The target is a bacterial protein, the UPF0213 protein in the ldhD 5' region. Its site is a mostly helical surface, bordered by strand and loop residues, that mixes aromatic side chains with polar and charged ones.

Target sequence: MEAPSENGFYFYVLWCADQTLYTGYTVNLKQRVARHNSGQGAKYTRVPKRRPVQLLYYESFENQHDAMSAEYFFKKQSRKEKLKYLKNNGVIVTTFSH

The binder is an antibody Fv, starting from: VH: EVQLVESGGGLVQPGGSLRLSCAASEFTFKKHFMSWVRQAPGKGLEWVSVISNTGLAAYADSVKGRFTISRDNSKNTLYLQMNSLRAEDTGVYYCARGSIGYFAYWGQGTLVTVSS VL: DIQMTQSPSSLSASVGDRVTITCQASQDIESRLNWYQQKPGKAPKLLIFDTNKLQTGVPSRFSASGSGTDFTFTISSLQPEDIATYYCHQSQSVHSTFGQGTRLEIK

Predicted structure:
């Protein structure tokens, strides 16, 4: 999924290279994804095995507080619930379990 | 102007059930997080529950398992189903817009009285 | 959950007085603290959000400051219409909490 370049209030979900999910909020999504990939994002994505990350999903909101609320609710879900949430929003992930 | 109008309050016996409604207008309801906040007579404010724009919910410990928050985005309406009501649930129930951050918009409240 | 301790619980002051109310959080809430005014029989009204930002239409005699765990709300010159109960509110997460309130009366 391509990140918007304009500023806004974004809840977002990353697909990490180790097939884990990372969730955040930001005002500049394109810049934030680049920072994650450079290892300058969050403690979670500093681990080299988790990079590169891919933008999997995002939602835009009218304010920062709503984006933070969306992040909170998504993080509280189990992995199964998170994948179902993404599927219900048209996002299909391919897992490799060879 | 954002409008929130609660209804469904009344007198109910302990152990009974009641369903509150909040009709919303003058904003894009489906994009917003919605909360219930209550106030016992002569007491302070207590957050009760919140529902996300996509229907995920959180509850205060005092109501978890007894209350269910829901929304119908096609009707711009927020609901609170209250089961197994107790005397301590008595109070004015407010509908408010928001979750993390602040509540800038409130309804005028609906009174729930739980009494034998 | 984060406990909010509000002081004083009640306060009497004269018109024109400077009024100060404090609020202490049980843990660091950064700047995510709000202040509400509630008059008898009415819904709460947001006055100040995110520590010190005035809501649209709120008179400039209302102000607030603080960070971390310690927050202060001030009315610089009390007016008769300011008789109300005031609540602080942390909303760092969806499990928000309110202080117990401060009832403000005119002498």
């Amino acid at each position: 999924m391509e990140a918007p370049s304009e500023n806004g209030f974004y809840f977002y979900v990353l697909w990490c290279a180790d097939q884990t999910l990372y969730t955040g909020y930001t005002v500049n999504l394109k810049q934030r994804v680049a920072r994650h990939n450079s290892g300058q994002g969050a403690k979670y994505t500093r681990v080299p095995k988790r990079r590169p990350v891919q933008l999997l999903y995002y939602e835009s909101f009218e304010n920062q507080h709503d984006a933070m609320s969306a992040e909170y609710f998504f993080k509280k879900q189990s992995r199964k619930e998170k994948l179902k949430y993404l599927k219900n929003n048209g996002v299909i992930v391919t897992t490799f379990s060879h | 102007e954002v409008q929130l109008v609660e209804s469904g309050g009344g007198l109910v016996q302990p152990g009974g059930s009641l369903r509150l409604s909040c009709a919303a207008s003058e904003f894009t309801f489906k994009k917003h997080f919605m909360s219930w906040v209550r106030q016992a007579p002569g007491k302070g404010l207590e957050w009760v529950s919140v529902i996300s724009n996509t229907g995920l919910a959180a509850y205060a410990d005092s109501v978890k398992g007894r209350f269910t928050i829901s929304r119908d985005n096609s009707k711009n309406t927020l609901y609170l189903q209250m089961n197994s009501l107790r005397a301590e649930d008595t109070g004015v129930y407010y509908c408010a817009r928001g979750s993390i951050g602040y509540f800038a918009y409130w309804g005028q409240g609906t009174l729930v009285t739980v009494s034998s | 959950d984060i406990q909010m301790t509000q002081s004083p619980s009640s306060l009497s002051a004269s018109v024109g007085d400077r009024v100060t109310i404090t609020c202490q959080a049980s843990q660091d809430i950064e700047s995510r603290l709000n202040w509400y005014q509630q008059k008898p029989g009415k819904a709460p009204k947001l006055l100040i959000f995110d520590t010190n930002k005035l809501q649209t239409g709120v008179p400039s005699r209302f102000s607030a400051s603080g960070s971390g765990t310690d927050f202060t709300f001030t009315i610089s010159s009390l007016q008769p219409e300011d008789i109300a109960t005031y609540y602080c509110h942390q909303s760092q997460s969806v499990h928000s909490t309110f202080g117990q309130g401060t009832r403000l009366e005119i002498k």

Numbering is sequential along each chain rather than by an antibody scheme. Binder residues are marked heavy or light, and unmarked residues belong to the target. All structures and outcomes here come from computed models judged at the interface, not from measurements.

In the starting model, F73 is surrounded by heavy F33, heavy V50, heavy S52, heavy L56, heavy A58 and light V94. Heavy CDR3 lies against H65, M68 and S69, while heavy CDR2 reaches E59, F61 and Y85.

Round 1 tries heavy K31→S/light S93→A, and predicted affinity is far lower. Heavy K31 in CDR1 only grazes F61, as light S93 in CDR3 does Y72, yet the variant has no reliable pose. Such faint contacts do not explain the loss.

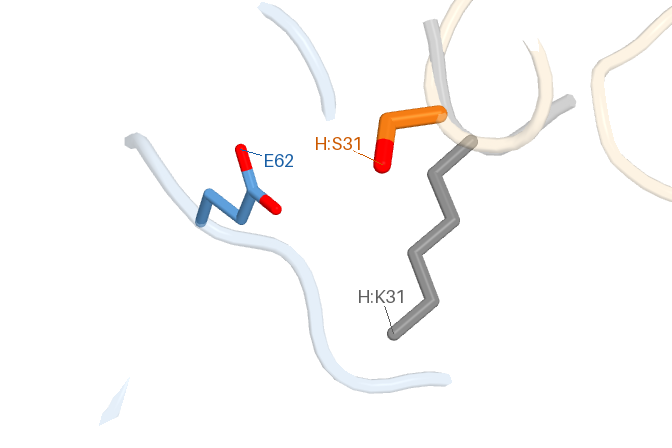
Heavy K31→S near E62, with the old side chain gray, the new one orange and the target's residues blue. Dashes in these pictures mark polar contacts in a single prediction; a bond that most other predictions lack is treated as absent in the text.

In round 2, heavy A57→L comes out far behind the start in the prediction. This CDR2 alanine hardly meets F73, and with leucine the binder cannot be placed confidently. The larger side chain may disturb its neighbors, which both rest on that ring.

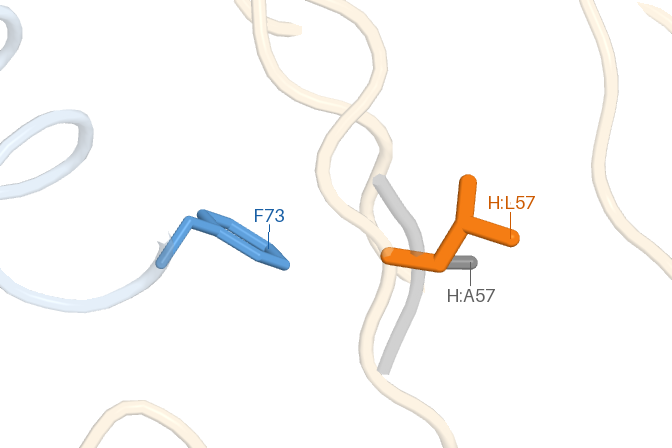
Heavy A57→L beside F73, overlaid on the earlier pose.

Round 3 makes the single swap heavy S52→T, and predicted affinity falls sharply. The CDR2 serine sits against F73, while threonine leaves the pose uncertain. Since threonine keeps the hydroxyl and adds only a methyl, there is probably little room for branching here.

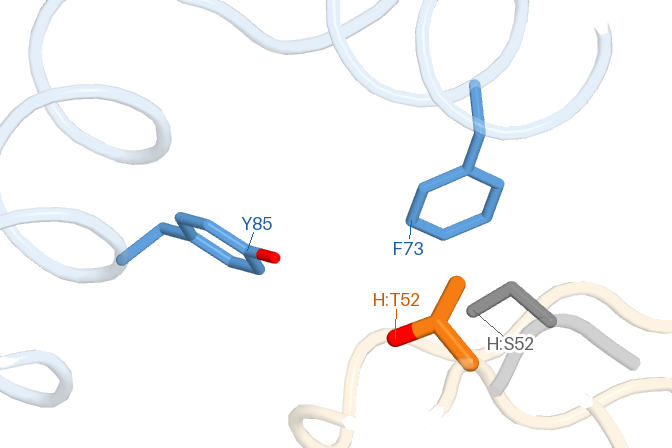
Heavy S52→T with F73 and Y85.

Round 4, heavy Y102→G/light V94→Y, lands far behind in the prediction. Heavy Y102 originally lies on H65, and light V94 on Y72 and F73. One swap removes a ring and the other adds bulk, so either could account for the lack of a convincing complex.

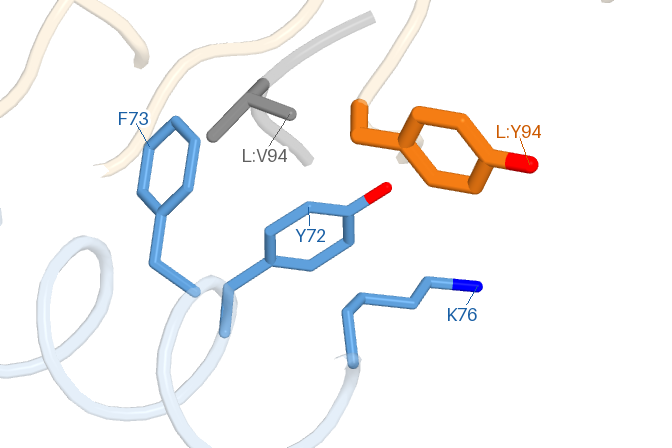
Light V94→Y near Y72, F73 and K76, overlaid on the earlier pose.

With heavy S99→Y in round 5, predicted affinity is much lower. This CDR3 serine hydrogen-bonds to S69, and the variant finds no dependable pose. Tyrosine holds its hydroxyl much farther from the backbone, which likely suits this close contact poorly.

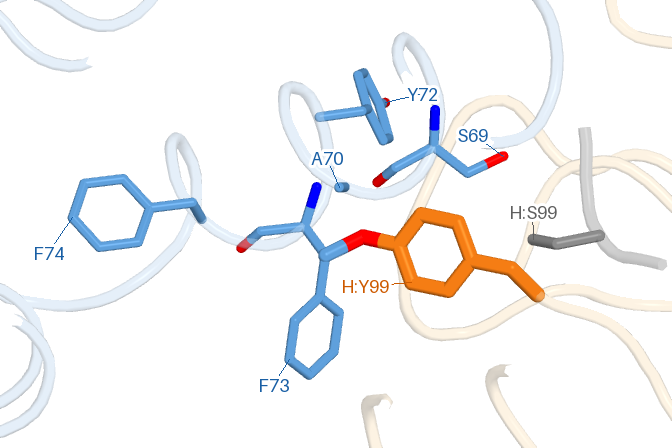
Heavy S99→Y with S69, A70, Y72, F73 and F74.

Round 6 introduces heavy K31→Y/heavy I100→Y and comes out far behind in the prediction. Heavy I100 rests on M68 and S69 and bonds to S69 through its backbone, whereas heavy K31 is peripheral. A ring may crowd CDR3 against the helix, but the new model is too uncertain to show it.

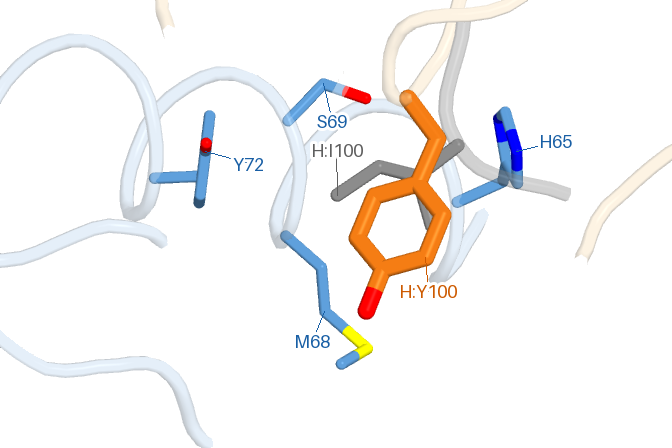
Heavy I100→Y with H65, M68, S69 and Y72.

For round 7, heavy S52→E/light D50→G gives far lower predicted affinity. It puts a long, charged side chain where serine meets F73, and removes the light CDR2 carboxylate that hydrogen-bonds to H65. Either change might be why no clear pose emerges.

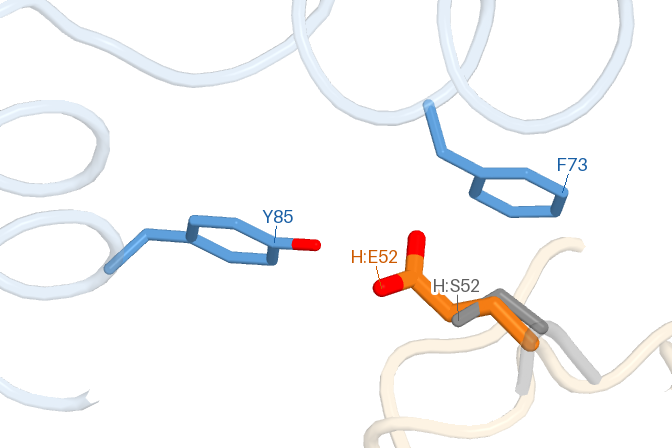
Heavy S52→E near F73 and Y85, overlaid on the earlier pose.

Round 8 tests heavy H32→M, which falls far behind in the prediction. The CDR1 histidine only brushes E62 and D66, so direct contacts say little about why the pose becomes unreliable. It may help shape its loop.

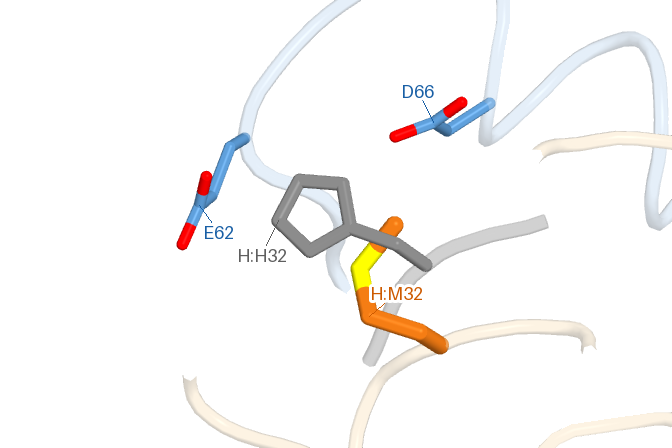
Heavy H32→M with E62 and D66.

In round 9, heavy F33→W/heavy A58→V lowers predicted affinity greatly. Heavy F33 in CDR1 spans D66, S69, A70 and F73, and heavy A58 in CDR2 also touches F73. Enlarging both may overfill this space, and the variant has no settled placement.

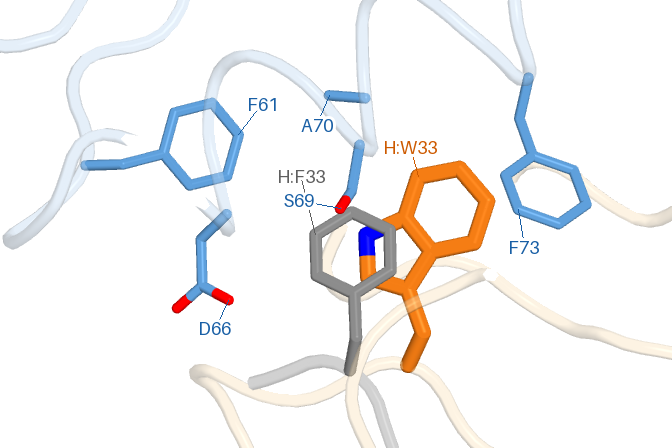
Heavy F33→W with F61, D66, S69, A70 and F73.

Round 10, heavy K31→G/heavy I100→Y, comes out far behind in the prediction, leaving the start as the best design so far. Again no trustworthy pose replaces the isoleucine's contacts with M68 and S69. The tyrosine shared with round 6 is a suspect, but both rounds also remove heavy K31.

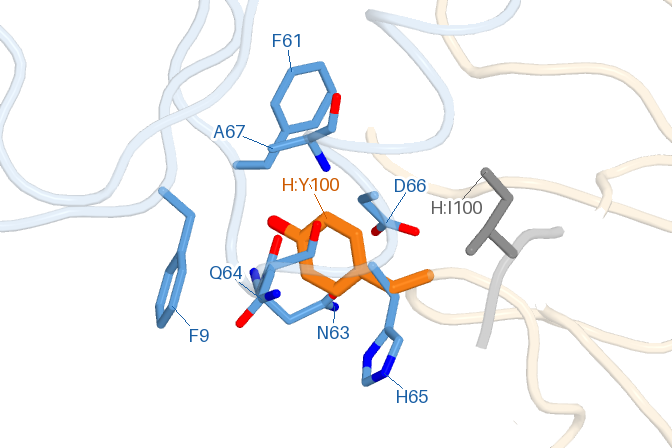
Heavy I100→Y overlaid on the earlier pose, with target residues including F61, H65 and D66.

Round 11 tries heavy A58→D/heavy I100→S, and predicted affinity is higher. Heavy D58 keeps the alanine's contact with F73 and adds a hydrogen bond to Y72 and a salt bridge with K76. Heavy S100 gives up the isoleucine's packing and backbone bond but makes its own hydrogen bond to S69. Elsewhere, heavy T54 gains a hydrogen bond to Y85, and light R32 meets H65. Short polar side chains seem to suit these polar partners, though the credit cannot be divided. Both swaps carry forward.

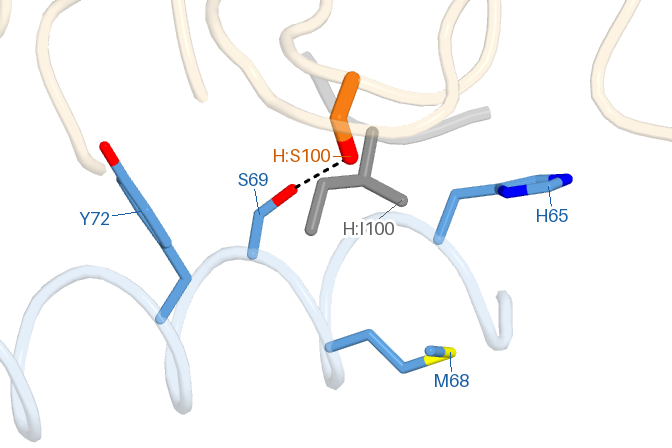
Heavy I100→S with H65, M68, S69 and Y72.

In round 12, heavy N53→K/heavy D58→N falls far behind this new design in the prediction. Heavy N53 hydrogen-bonds to E59 and leans on F61, a fit that lysine may be too long to keep despite its complementary charge. Neutral heavy N58 cannot form the salt bridge with K76. With two swaps and no reliable pose, the cause stays open.

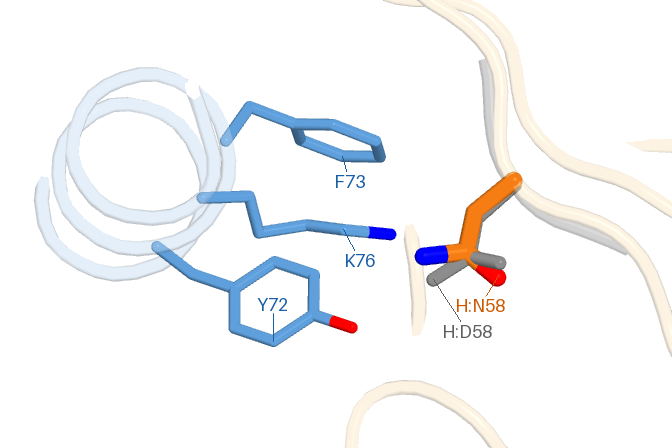
Heavy D58→N near Y72, F73 and K76, overlaid on the earlier pose.

Round 13 brings heavy T54→L/heavy S99→G, with much lower predicted affinity. Heavy L54 still lies against Y85 but cannot hydrogen-bond to it, and heavy G99 loses the bond to S69, only skimming it and D66. Heavy S100 gains a backbone bond to S69, while heavy V50 leaves F73 and heavy L56 leaves Q77. Losing the hydroxyl bonds plausibly contributes, as may the looser CDR2 packing.

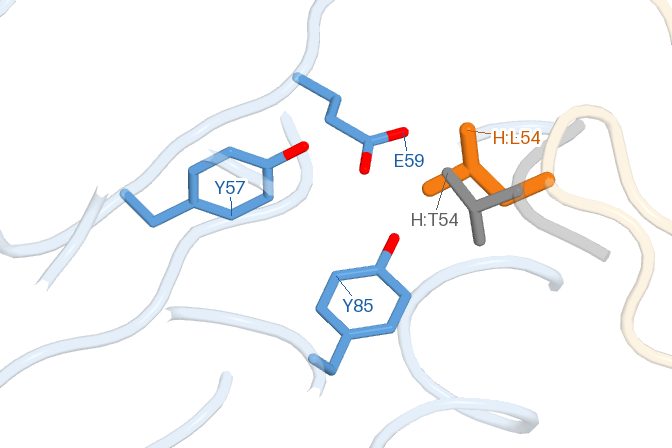
Heavy T54→L with Y57, E59 and Y85.

The round 14 pair, heavy F33→L/heavy L56→S, comes out far behind in the prediction. In the best design so far, heavy F33 covers F61, D66, S69, A70 and F73, and heavy L56 covers F73, Q77 and Y85. Shrinking both probably removes too much packing, and the pose becomes doubtful.

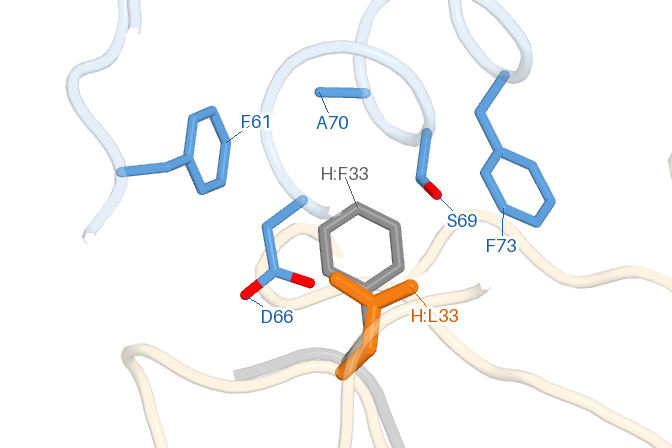
Heavy F33→L near F61, D66, S69, A70 and F73, overlaid on the earlier pose.

Round 15 tests heavy F33→H alone, and it comes out ahead in the prediction. Histidine keeps a flat ring against F61, D66 and A70 and adds a hydrogen bond to the backbone of D66. It no longer meets S69 or F73, and heavy D58 also loses touch with F73. The new bond appears to outweigh the lost packing, and the swap is kept.

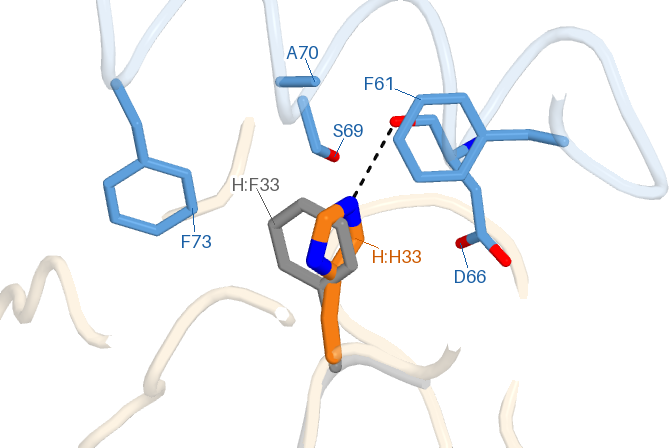
Heavy F33→H with F61, D66, S69, A70 and F73.

With heavy S52→A/heavy N53→Q in round 16, predicted affinity is far lower than for the best design so far. Heavy A52 still rests on F73, and heavy Q53 keeps the E59 bond and F61 contact while also packing against E59. Heavy H33 gains packing with S69, and light D50 with H65. However, heavy T54 loses its hydrogen bond to Y85, and heavy L56 no longer reaches that ring. A shift of CDR2 away from Y85 may be the cost, though the contacts only partly explain so large a drop.

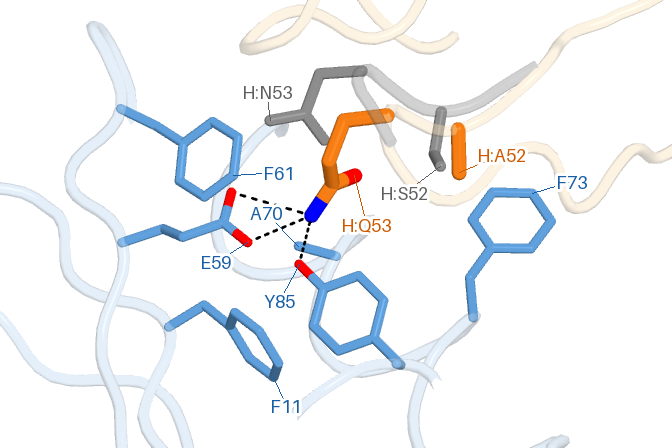
Heavy S52→A/heavy N53→Q with target residues including E59, F61, F73 and Y85.

Round 17, heavy S52→T/heavy Y102→S, ends up far behind in the prediction. It branches the side chain next to F73 and removes the ring on H65, leaving no credible pose. Round 3 suggests that the threonine alone could be enough.

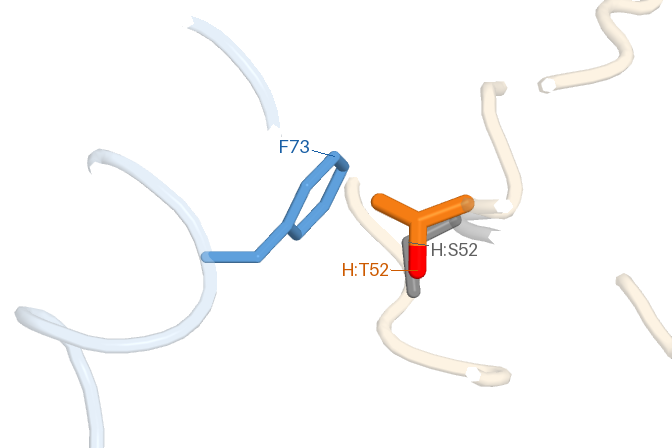
Heavy S52→T beside F73, overlaid on the earlier pose.

Round 18 makes heavy T54→R/light S31→K, and predicted affinity is higher. Heavy R54 stays against Y85 and trades the threonine's hydrogen bond there for bonds to Y57 and N89, plus packing and a salt bridge with E59. Light position 31, in CDR1, has no consistent target contact before or after. Arginine's reach and charge are therefore the likelier cause, although neither swap is tested alone. Both are kept.

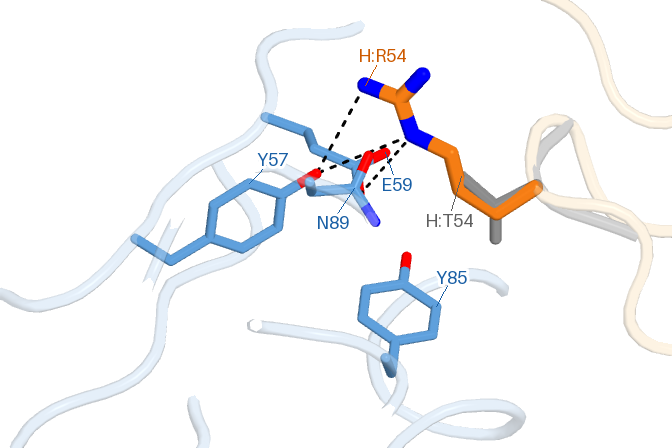
Heavy T54→R with Y57, E59, Y85 and N89.

The round 18 design is the best overall, with predicted affinity far higher than the start and a confidently modelled interface. It carries heavy F33→H/heavy T54→R/heavy A58→D/heavy I100→S/light S31→K.

Final sequence: VH: EVQLVESGGGLVQPGGSLRLSCAASEFTFKKHHMSWVRQAPGKGLEWVSVISNRGLADYADSVKGRFTISRDNSKNTLYLQMNSLRAEDTGVYYCARGSSGYFAYWGQGTLVTVSS VL: DIQMTQSPSSLSASVGDRVTITCQASQDIEKRLNWYQQKPGKAPKLLIFDTNKLQTGVPSRFSASGSGTDFTFTISSLQPEDIATYYCHQSQSVHSTFGQGTRLEIK

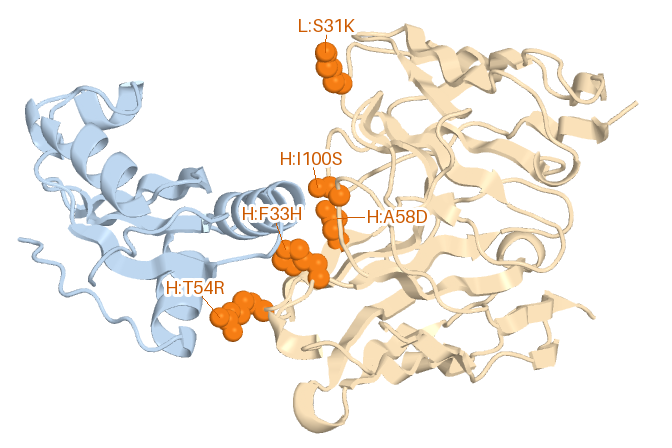
The whole final complex, with the target pale blue, the binder pale orange and side chains that differ from the start as orange spheres.

The predictions favor a binder that fits closely around F73 and pairs with the polar groups nearby. Heavy V50, heavy S52, heavy L56 and light V94 supply the packing, with small or medium side chains. Around them, the favored choices are a hydrogen-bonding ring at heavy 33 for the D66 backbone, a long cation at heavy 54 for Y57, E59 and N89, and a short acid at heavy 58 for Y72 and K76. Small hydroxyl side chains at heavy 99 and heavy 100 suit S69. Of the gains, only that at heavy 33 is isolated by a single swap.

The final model also has heavy N53 bonded to E59, heavy R97 in a salt bridge with E62, light R32 on M68, and heavy Y102 and light D50 on H65. The predictions disfavor extra bulk at heavy 52, heavy 57 and heavy 99, and methionine at heavy 32. On the weaker evidence of paired swaps, they also disfavor tyrosine at heavy 100, replacing heavy K31 or heavy N53, and stripping the contacts with H65, K76 or Y85. Even a residue that scarcely meets this target should not be assumed free to change.